The target was a STAS domain-containing protein from Actinokineospora.

Target sequence: MAIRPPRRDLIEVGLHRDNAQWTISVLGDVDATSAGVLVEPLTAATGGPAERVVLDLSEVTFFGSHGLCAVVDAHQRAVSRGITLVVVCSRGVSRLLEVTGVAETLRQDAVLTDRAPTC

Starting minibinder sequence: SLKFAEKEYKDIKEFLEKIKNPELRKKYIEALEKKYKDLIRKLEKKEGEEDEEEKEEIKELIILAHLFRILWVFKYNNIDDEKNFEKIEKIFNQ

A model of the two together, with the target as the first chain:
């Protein structure tokens, strides 16, 4: 089935704080034009006072290379600051993380949790 | 169809369009285009026991993974510095 690309600004990023855990929820497409909307709060969360950051990608419809770079950058920052980063994936995102090797990188630091079988 | 791969390819090409030196920009775009076409050709020759739709999905995921690696290399090396072209081309052509 052919799916039209969404409009350039069709991404929603929410932030929810519960004690020392910050949850970043992403809906829509993460591509070259929208990734900045995700990068800013993700950078702030992994650079701030939270002990645990949950990046919820379970409602993401497209996740491109710019999104993957954002996750890897956030992971590296979380590791350096002793912050636990957890990524929650849809099946499609989970498969992409596996094929790219990013999932293995995240698992080696014992922080990957997903709602699908592999993420 | 490779809709997501085509979108990703075009997004990376747009990233390269920001290179200030026109001759260097042309070299990067040509190298990217050659790599993308080679990836498509290589994967069209593969056969498997999976159904046709799953074969196309896996093919697209593999292309997306390669495009991710290419963008990673571009973002974390200074592509405006012409001295880096040969190093970068060697990395993504392995």
């Amino acid at each position: 089935m052919a799916i039209r690309p969404p409009r350039r600004d069709l991404i929603e990023v929410g932030l929810h704080r519960d004690n020392a855990q910050w949850t970043i929820s992403v809906l829509g497409d993460v591509d070259a034009t929208s990734a900045g909307v995700l990068v800013e709060p993700l950078t702030a969360a992994t650079g701030g006072p939270a002990e645990r950051v949950v990046l919820d990608l379970s409602e993401v419809t497209f996740f491109g290379s710019h999104g993957l770079c954002a996750v890897v950058d956030a992971h590296q920052r979380a590791v350096s600051r002793g912050i636990t980063l957890v990524v929650v994936c849809s099946r499609g995102v989970s498969r992409l993380l596996e094929v790219t090797g990013v999932a293995e990188t995240l698992r080696q630091d014992a922080v990957l949790t997903d709602r699908a079988p592999t993420c | 169809s490779l809709k997501f791969a085509e979108k990703e390819y075009k997004d990376i090409k747009e990233f390269l369009e920001k290179i200030k030196n026109p001759e260097l920009r042309k070299k990067y775009i040509e190298a990217l285009e050659k790599k993308y076409k080679d990836l498509i050709r290589k994967l069209e020759k593969k056969e498997g026991e999976e159904d046709e739709e799953e074969k196309e999905e896996i093919k697209e995921l593999i292309i997306l993974a390669h495009l991710f690696r290419i963008l990673w290399v571009f973002k974390y090396n200074n592509i405006d510095d012409e001295k880096n072209f040969e190093k970068i081309e060697k990395i993504f052509n392995q």

All structures and binding effects described here were predicted by computation, and none was measured.

## Variant 1: E54→Q + L61→Q

With E54→Q + L61→Q, both in its third helix, the binder was far inferior to the starting design by the score. Binder L61 had rested against target R95 and L96, while binder E54 had no consistent partner. The variant could not be placed reliably on the target, and this pair alone could not show which replacement was responsible.

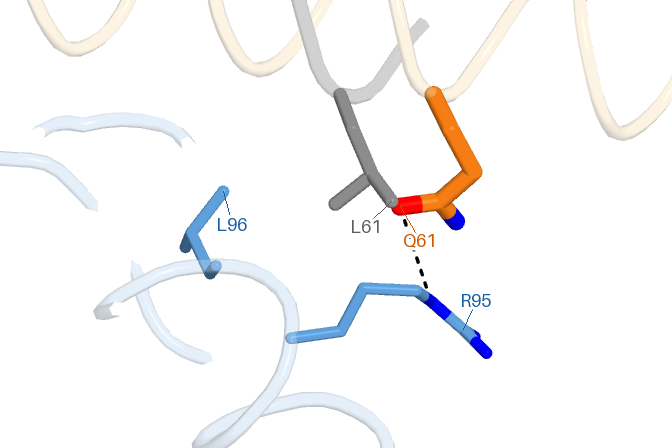
L61→Q near target R95 and L96, with the old side chain in gray, the new one in orange and target residues in blue. The close-ups each come from a single predicted structure, whose polar contacts are dashed; a bond that most other predictions lack is treated as absent in the text.

## Variant 2: L61→Q

L61→Q alone also underperformed the starting design badly in silico. No dependable binding mode remained. Leucine had covered target L96 and probably the aliphatic stem of target R95, a surface likely to suit a polar amide poorly.

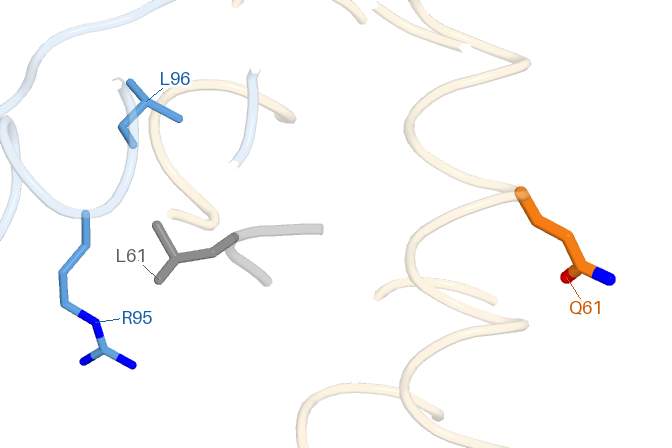
L61→Q laid onto the earlier pose, beside target R95 and L96.

## Variant 3: E57→W

E57→W, in helix 3, was expected to reduce affinity sharply. The glutamate had formed a salt bridge with target R95, and with tryptophan the binder's position became uncertain. Lost charge, added bulk or both could have been the cause.

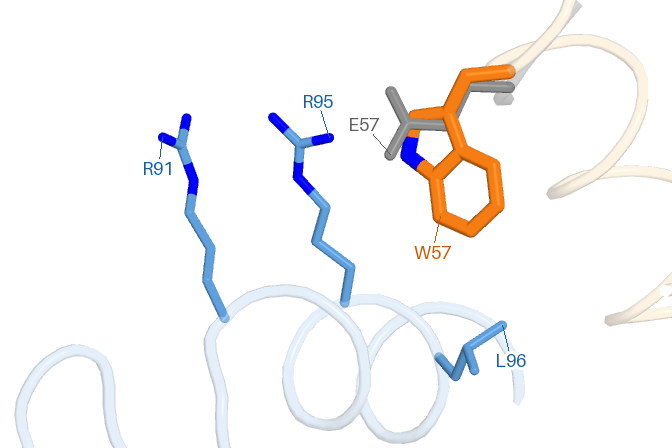
E57→W with target R91, R95 and L96.

## Variant 4: L64→M

L64→M, also in helix 3, outperformed the starting design in silico and became the working design. Leucine had contacted target L96, whereas methionine kept that contact and also reached target F62. Its longer, flexible side chain probably spanned the two hydrophobic residues more easily.

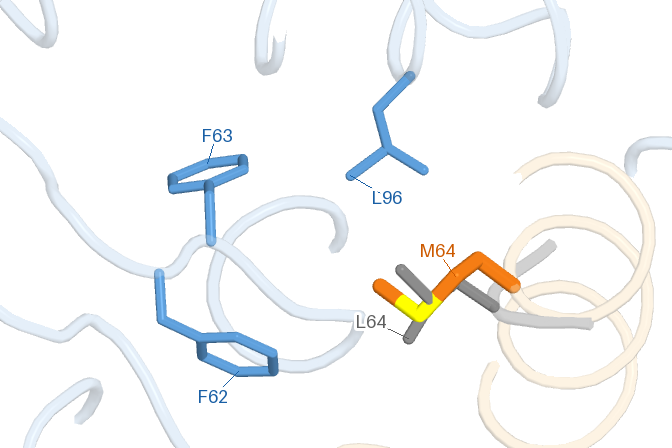
L64→M with target F62, F63 and L96.

## Variant 5: E54→Q

E54→Q on its own was far inferior to the working design by the score. The glutamate had made no persistent contact, so the contacts did not explain why a reliable complex disappeared. A longer-range attraction to target R91 and R95 was one possibility.

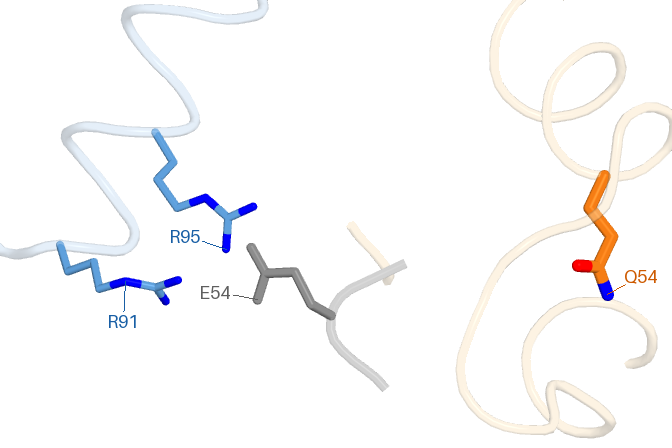
E54→Q superposed on the earlier pose, with target R91 and R95.

## Variant 6: F15→L + L67→K

F15→L in helix 1 + L67→K in helix 3 was expected to reduce affinity greatly. Binder F15 had only grazed target H66, and binder L67 had only brushed target S65, yet the variant found no convincing placement. The pair may have disturbed packing between the binder's own helices, though neither replacement was tested alone.

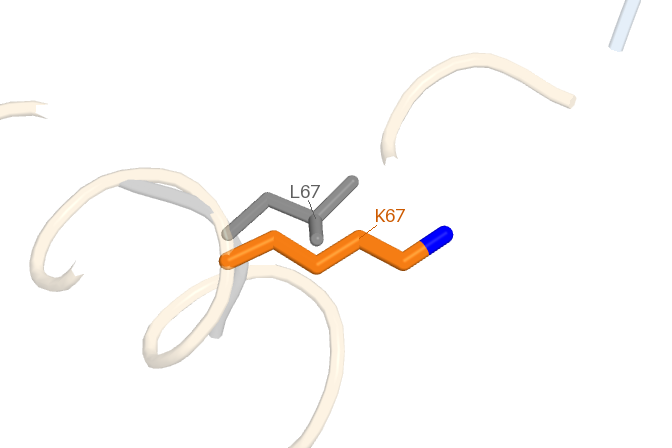
L67→K, with no target residue near enough to be drawn.

## Variant 7: F4→Y + D11→F

The helix 1 pair F4→Y + D11→F underperformed by a wide margin in silico. Tyrosine lay against target F62, as phenylalanine had. Binder D11 had touched target A32, close to the like charge of target D31, while its replacement met target H66 instead.

The binder shifted, losing the contact of its L61 with target L96 and the backbone hydrogen bond from its F68 to target S65. Any relief of charge repulsion was apparently outweighed.

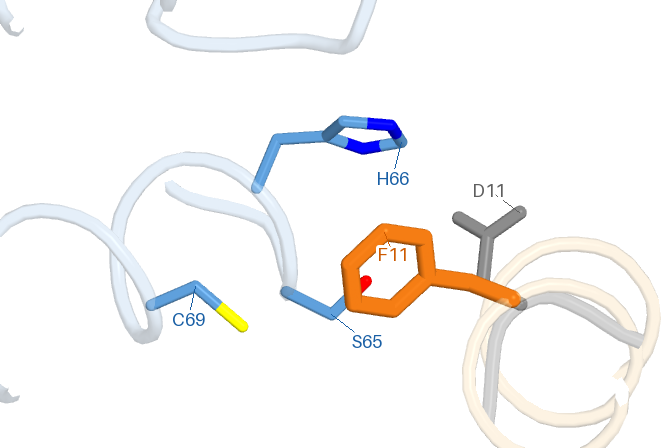
D11→F with target S65, H66 and C69, the old binder laid onto the new pose.

## Variant 8: F15→H + L61→D

F15→H + L61→D was greatly inferior by the score. In the working design, binder L61 lay against target R95, L96 and V99, while binder F15 scarcely reached target H66. No trustworthy complex emerged. A charge on that largely nonpolar patch was a plausible cause, given the glutamine result, but the histidine may have contributed.

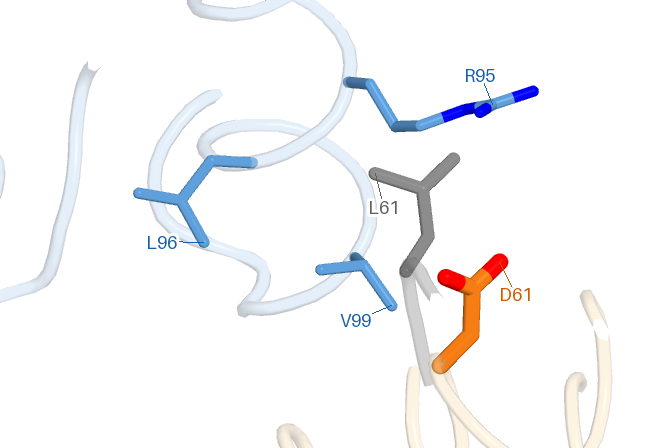
L61→D with target R95, L96 and V99.

## Variant 9: K75→L

K75→L, late in helix 3, underperformed severely in silico. Lysine had leaned on target C69, and with leucine the binder had no well-defined placement. That single contact did not account for so large a loss.

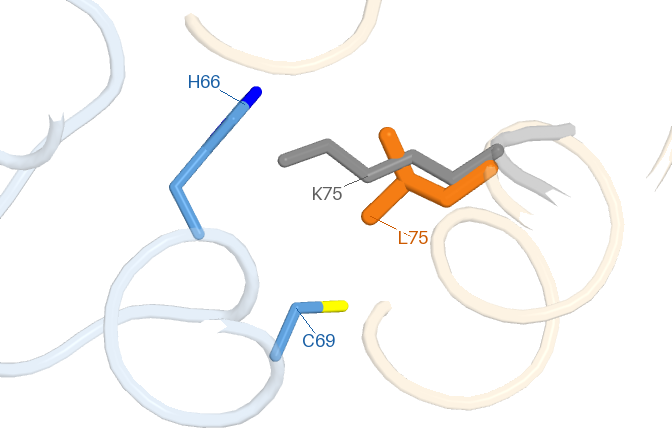
K75→L laid onto the earlier pose, near target H66 and C69.

## Variant 10: K7→R + W72→Q

K7→R in helix 1 + W72→Q in helix 3 was expected to enhance affinity, and both joined M64 in the working design. Lysine had formed a salt bridge with target D31. Arginine paired with both D29 and D31 of the target while staying against its F62, as a broad guanidinium group is well suited to do.

Binder W72 had covered target C69 and V72, whereas glutamine found no lasting partner. Elsewhere, binder E57 gained packing against target R95, and binder K75 left target C69. The extra salt bridge offered an attractive explanation, but the two replacements were never separated.

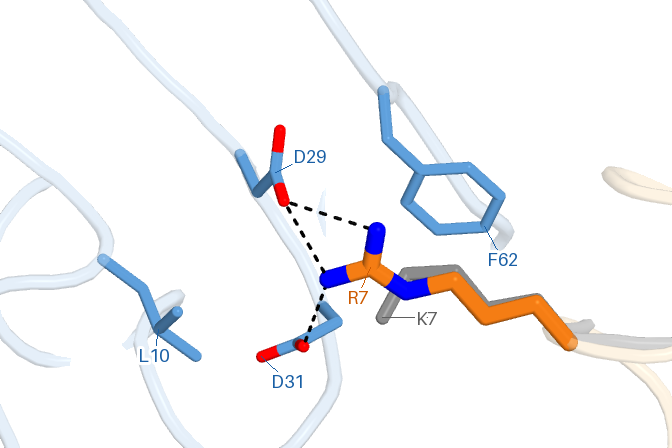
K7→R with target L10, D29, D31 and F62.

## Variant 11: F68→V

F68→V, in helix 3, was far inferior to the new working design by the score. The phenylalanine had nestled among target S65, L68, C69, T100 and V102, with a backbone hydrogen bond to that serine. Valine lost the bond and no longer reached target C69 or V102, and binder A65 parted from target T100. Valine was probably too small to fill this site.

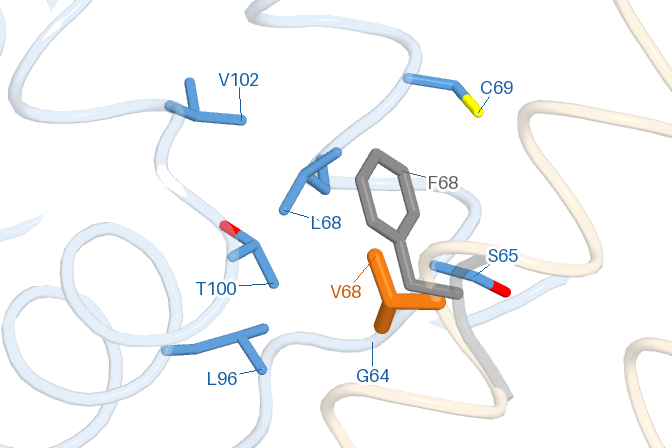
F68→V amid target residues including S65, L68, C69, T100 and V102.

## Variant 12: E8→M

E8→M, in helix 1, underperformed in silico. Glutamate had sat against target G64 and S65, hydrogen bonding to both the backbone and side chain of the serine. Methionine preserved the packing but neither bond, and the backbone bond from binder F68 to that serine also disappeared. Occupying the space was apparently not enough.

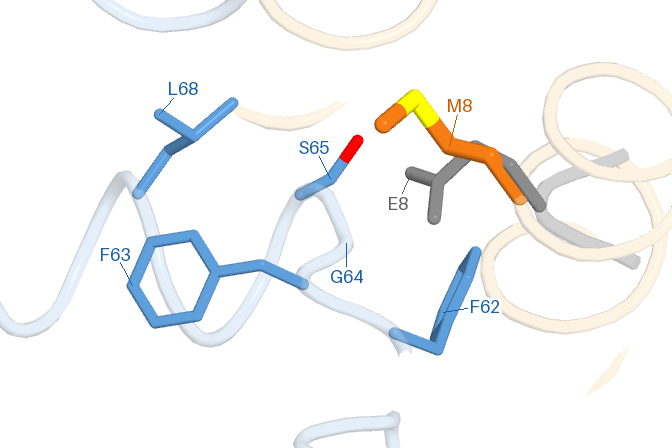
E8→M with target F62, F63, G64, S65 and L68.

## Variant 13: E8→K

E8→K was expected to reduce affinity drastically. Where glutamate had held target S65, lysine left no credible bound arrangement. Its ammonium group cannot accept hydrogen bonds, and the reversed charge may explain why it fared worse than methionine.

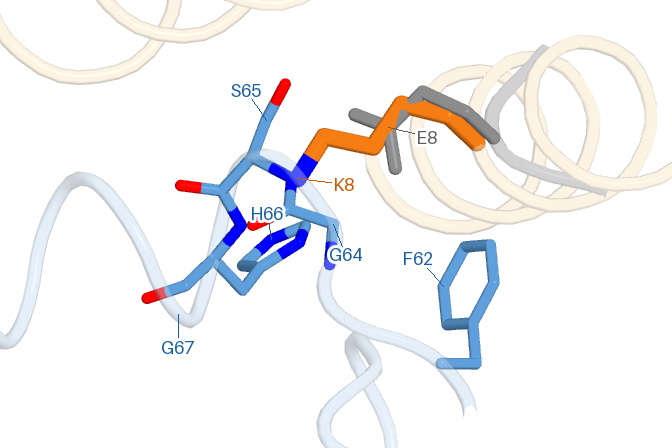
E8→K superposed on the earlier pose, with target F62, G64, S65, H66 and G67.

## Variant 14: L61→V

L61→V was inferior by the score. Valine still touched target R95, L96 and V99, but binder E57 lost its salt bridge to target R91 and its packing against target R95. Hydrophobicity alone thus seemed insufficient, and leucine's reach and shape may have helped position the neighbouring charged groups.

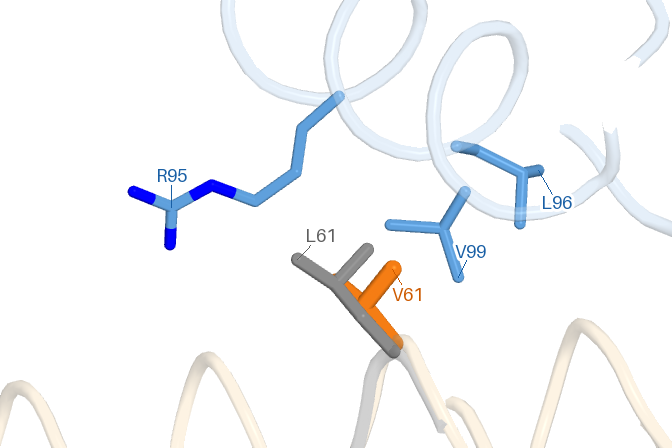
L61→V beside target R95, L96 and V99.

## Variant 15: E8→D

E8→D was superior by the score and was carried into the working design. Aspartate retained the packing against target G64 and S65 and both hydrogen bonds to the serine. Binder L71 gained contact with target C69, while binder A65 lost target V99. Unlike methionine and lysine, aspartate preserved the carboxylate, and its shorter chain may have presented it with less loss of flexibility on binding.

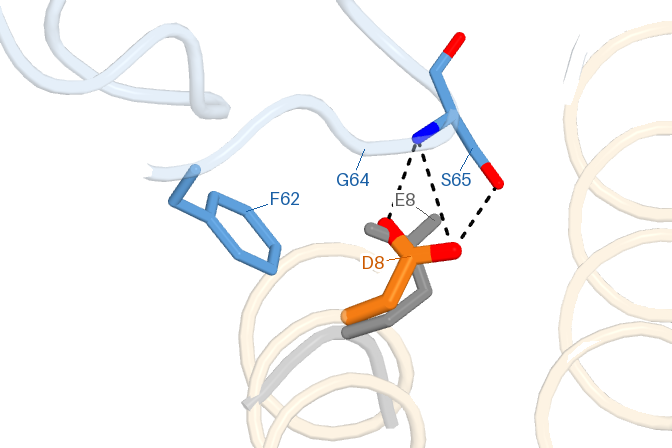
E8→D with target F62, G64 and S65.

## Variant 16: I12→F + E57→Q

I12→F in helix 1 + E57→Q in helix 3 underperformed the working design heavily in silico. Isoleucine had skimmed target S65 and H66, and phenylalanine skimmed only the serine. Glutamine exchanged salt bridges with target R91 and R95 for a hydrogen bond to the latter. A new salt bridge between binder K75 and target D73 did not compensate. The lost charge was a likely cause, consistent with E57→W, although the bulkier residue at binder position 12 could not be excluded.

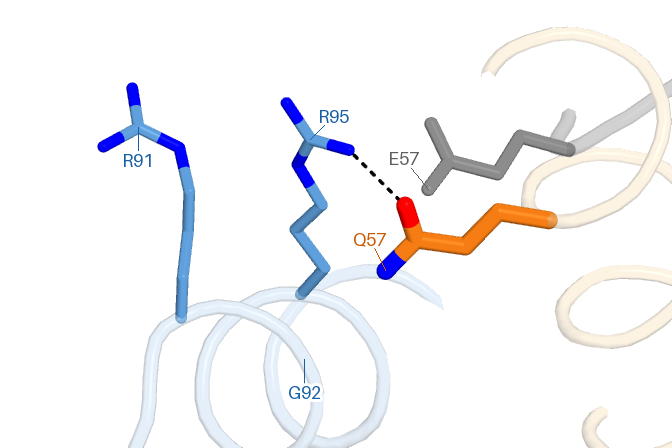
E57→Q with target R91, G92 and R95.

## The resulting design

Variant 15 was the best overall and was far superior to the starting design by the score. It carried K7→R + E8→D + L64→M + W72→Q, and its interface was predicted with confidence.

Final sequence: SLKFAERDYKDIKEFLEKIKNPELRKKYIEALEKKYKDLIRKLEKKEGEEDEEEKEEIKELIIMAHLFRILQVFKYNNIDDEKNFEKIEKIFNQ

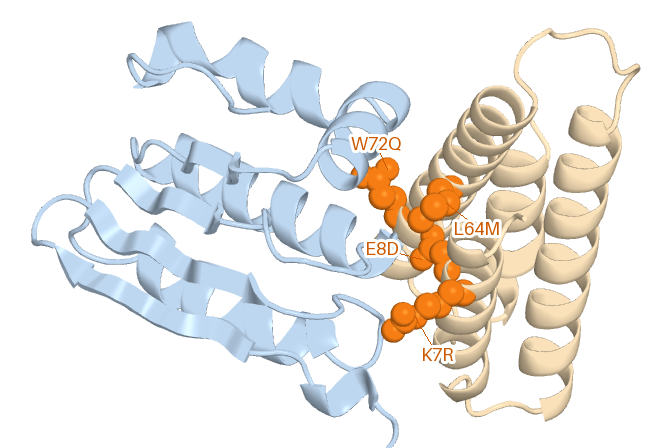
The whole final complex, with the target in pale blue, the binder in pale orange and side chains that differ from the start as orange spheres.

## What the target wanted from a binder

On helix 3, the predictions favored well-fitted hydrophobic side chains: leucine at 61 against target R95, L96 and V99, methionine at 64 against target L96, and phenylalanine at 68 among target L68, C69, T100 and V102. Beside these, they favored acids facing the target's arginines. In the final model, binder E57 paired with target R91 and R95, and binder E54 also reached target R95.

On helix 1, they favored a carboxylate at 8, preferably aspartate, to hydrogen bond with target S65. Arginine at 7, facing target D29 and D31, was favored together with glutamine at binder position 72, so tryptophan there was dispensable in that combination.

The predictions argued against making binder position 61 polar or shorter, shrinking 68, removing the acids at 8, 54 or 57, or putting leucine at 75. Binder residues with little visible contact also called for caution, since neutralizing E54 alone caused a large predicted loss of affinity.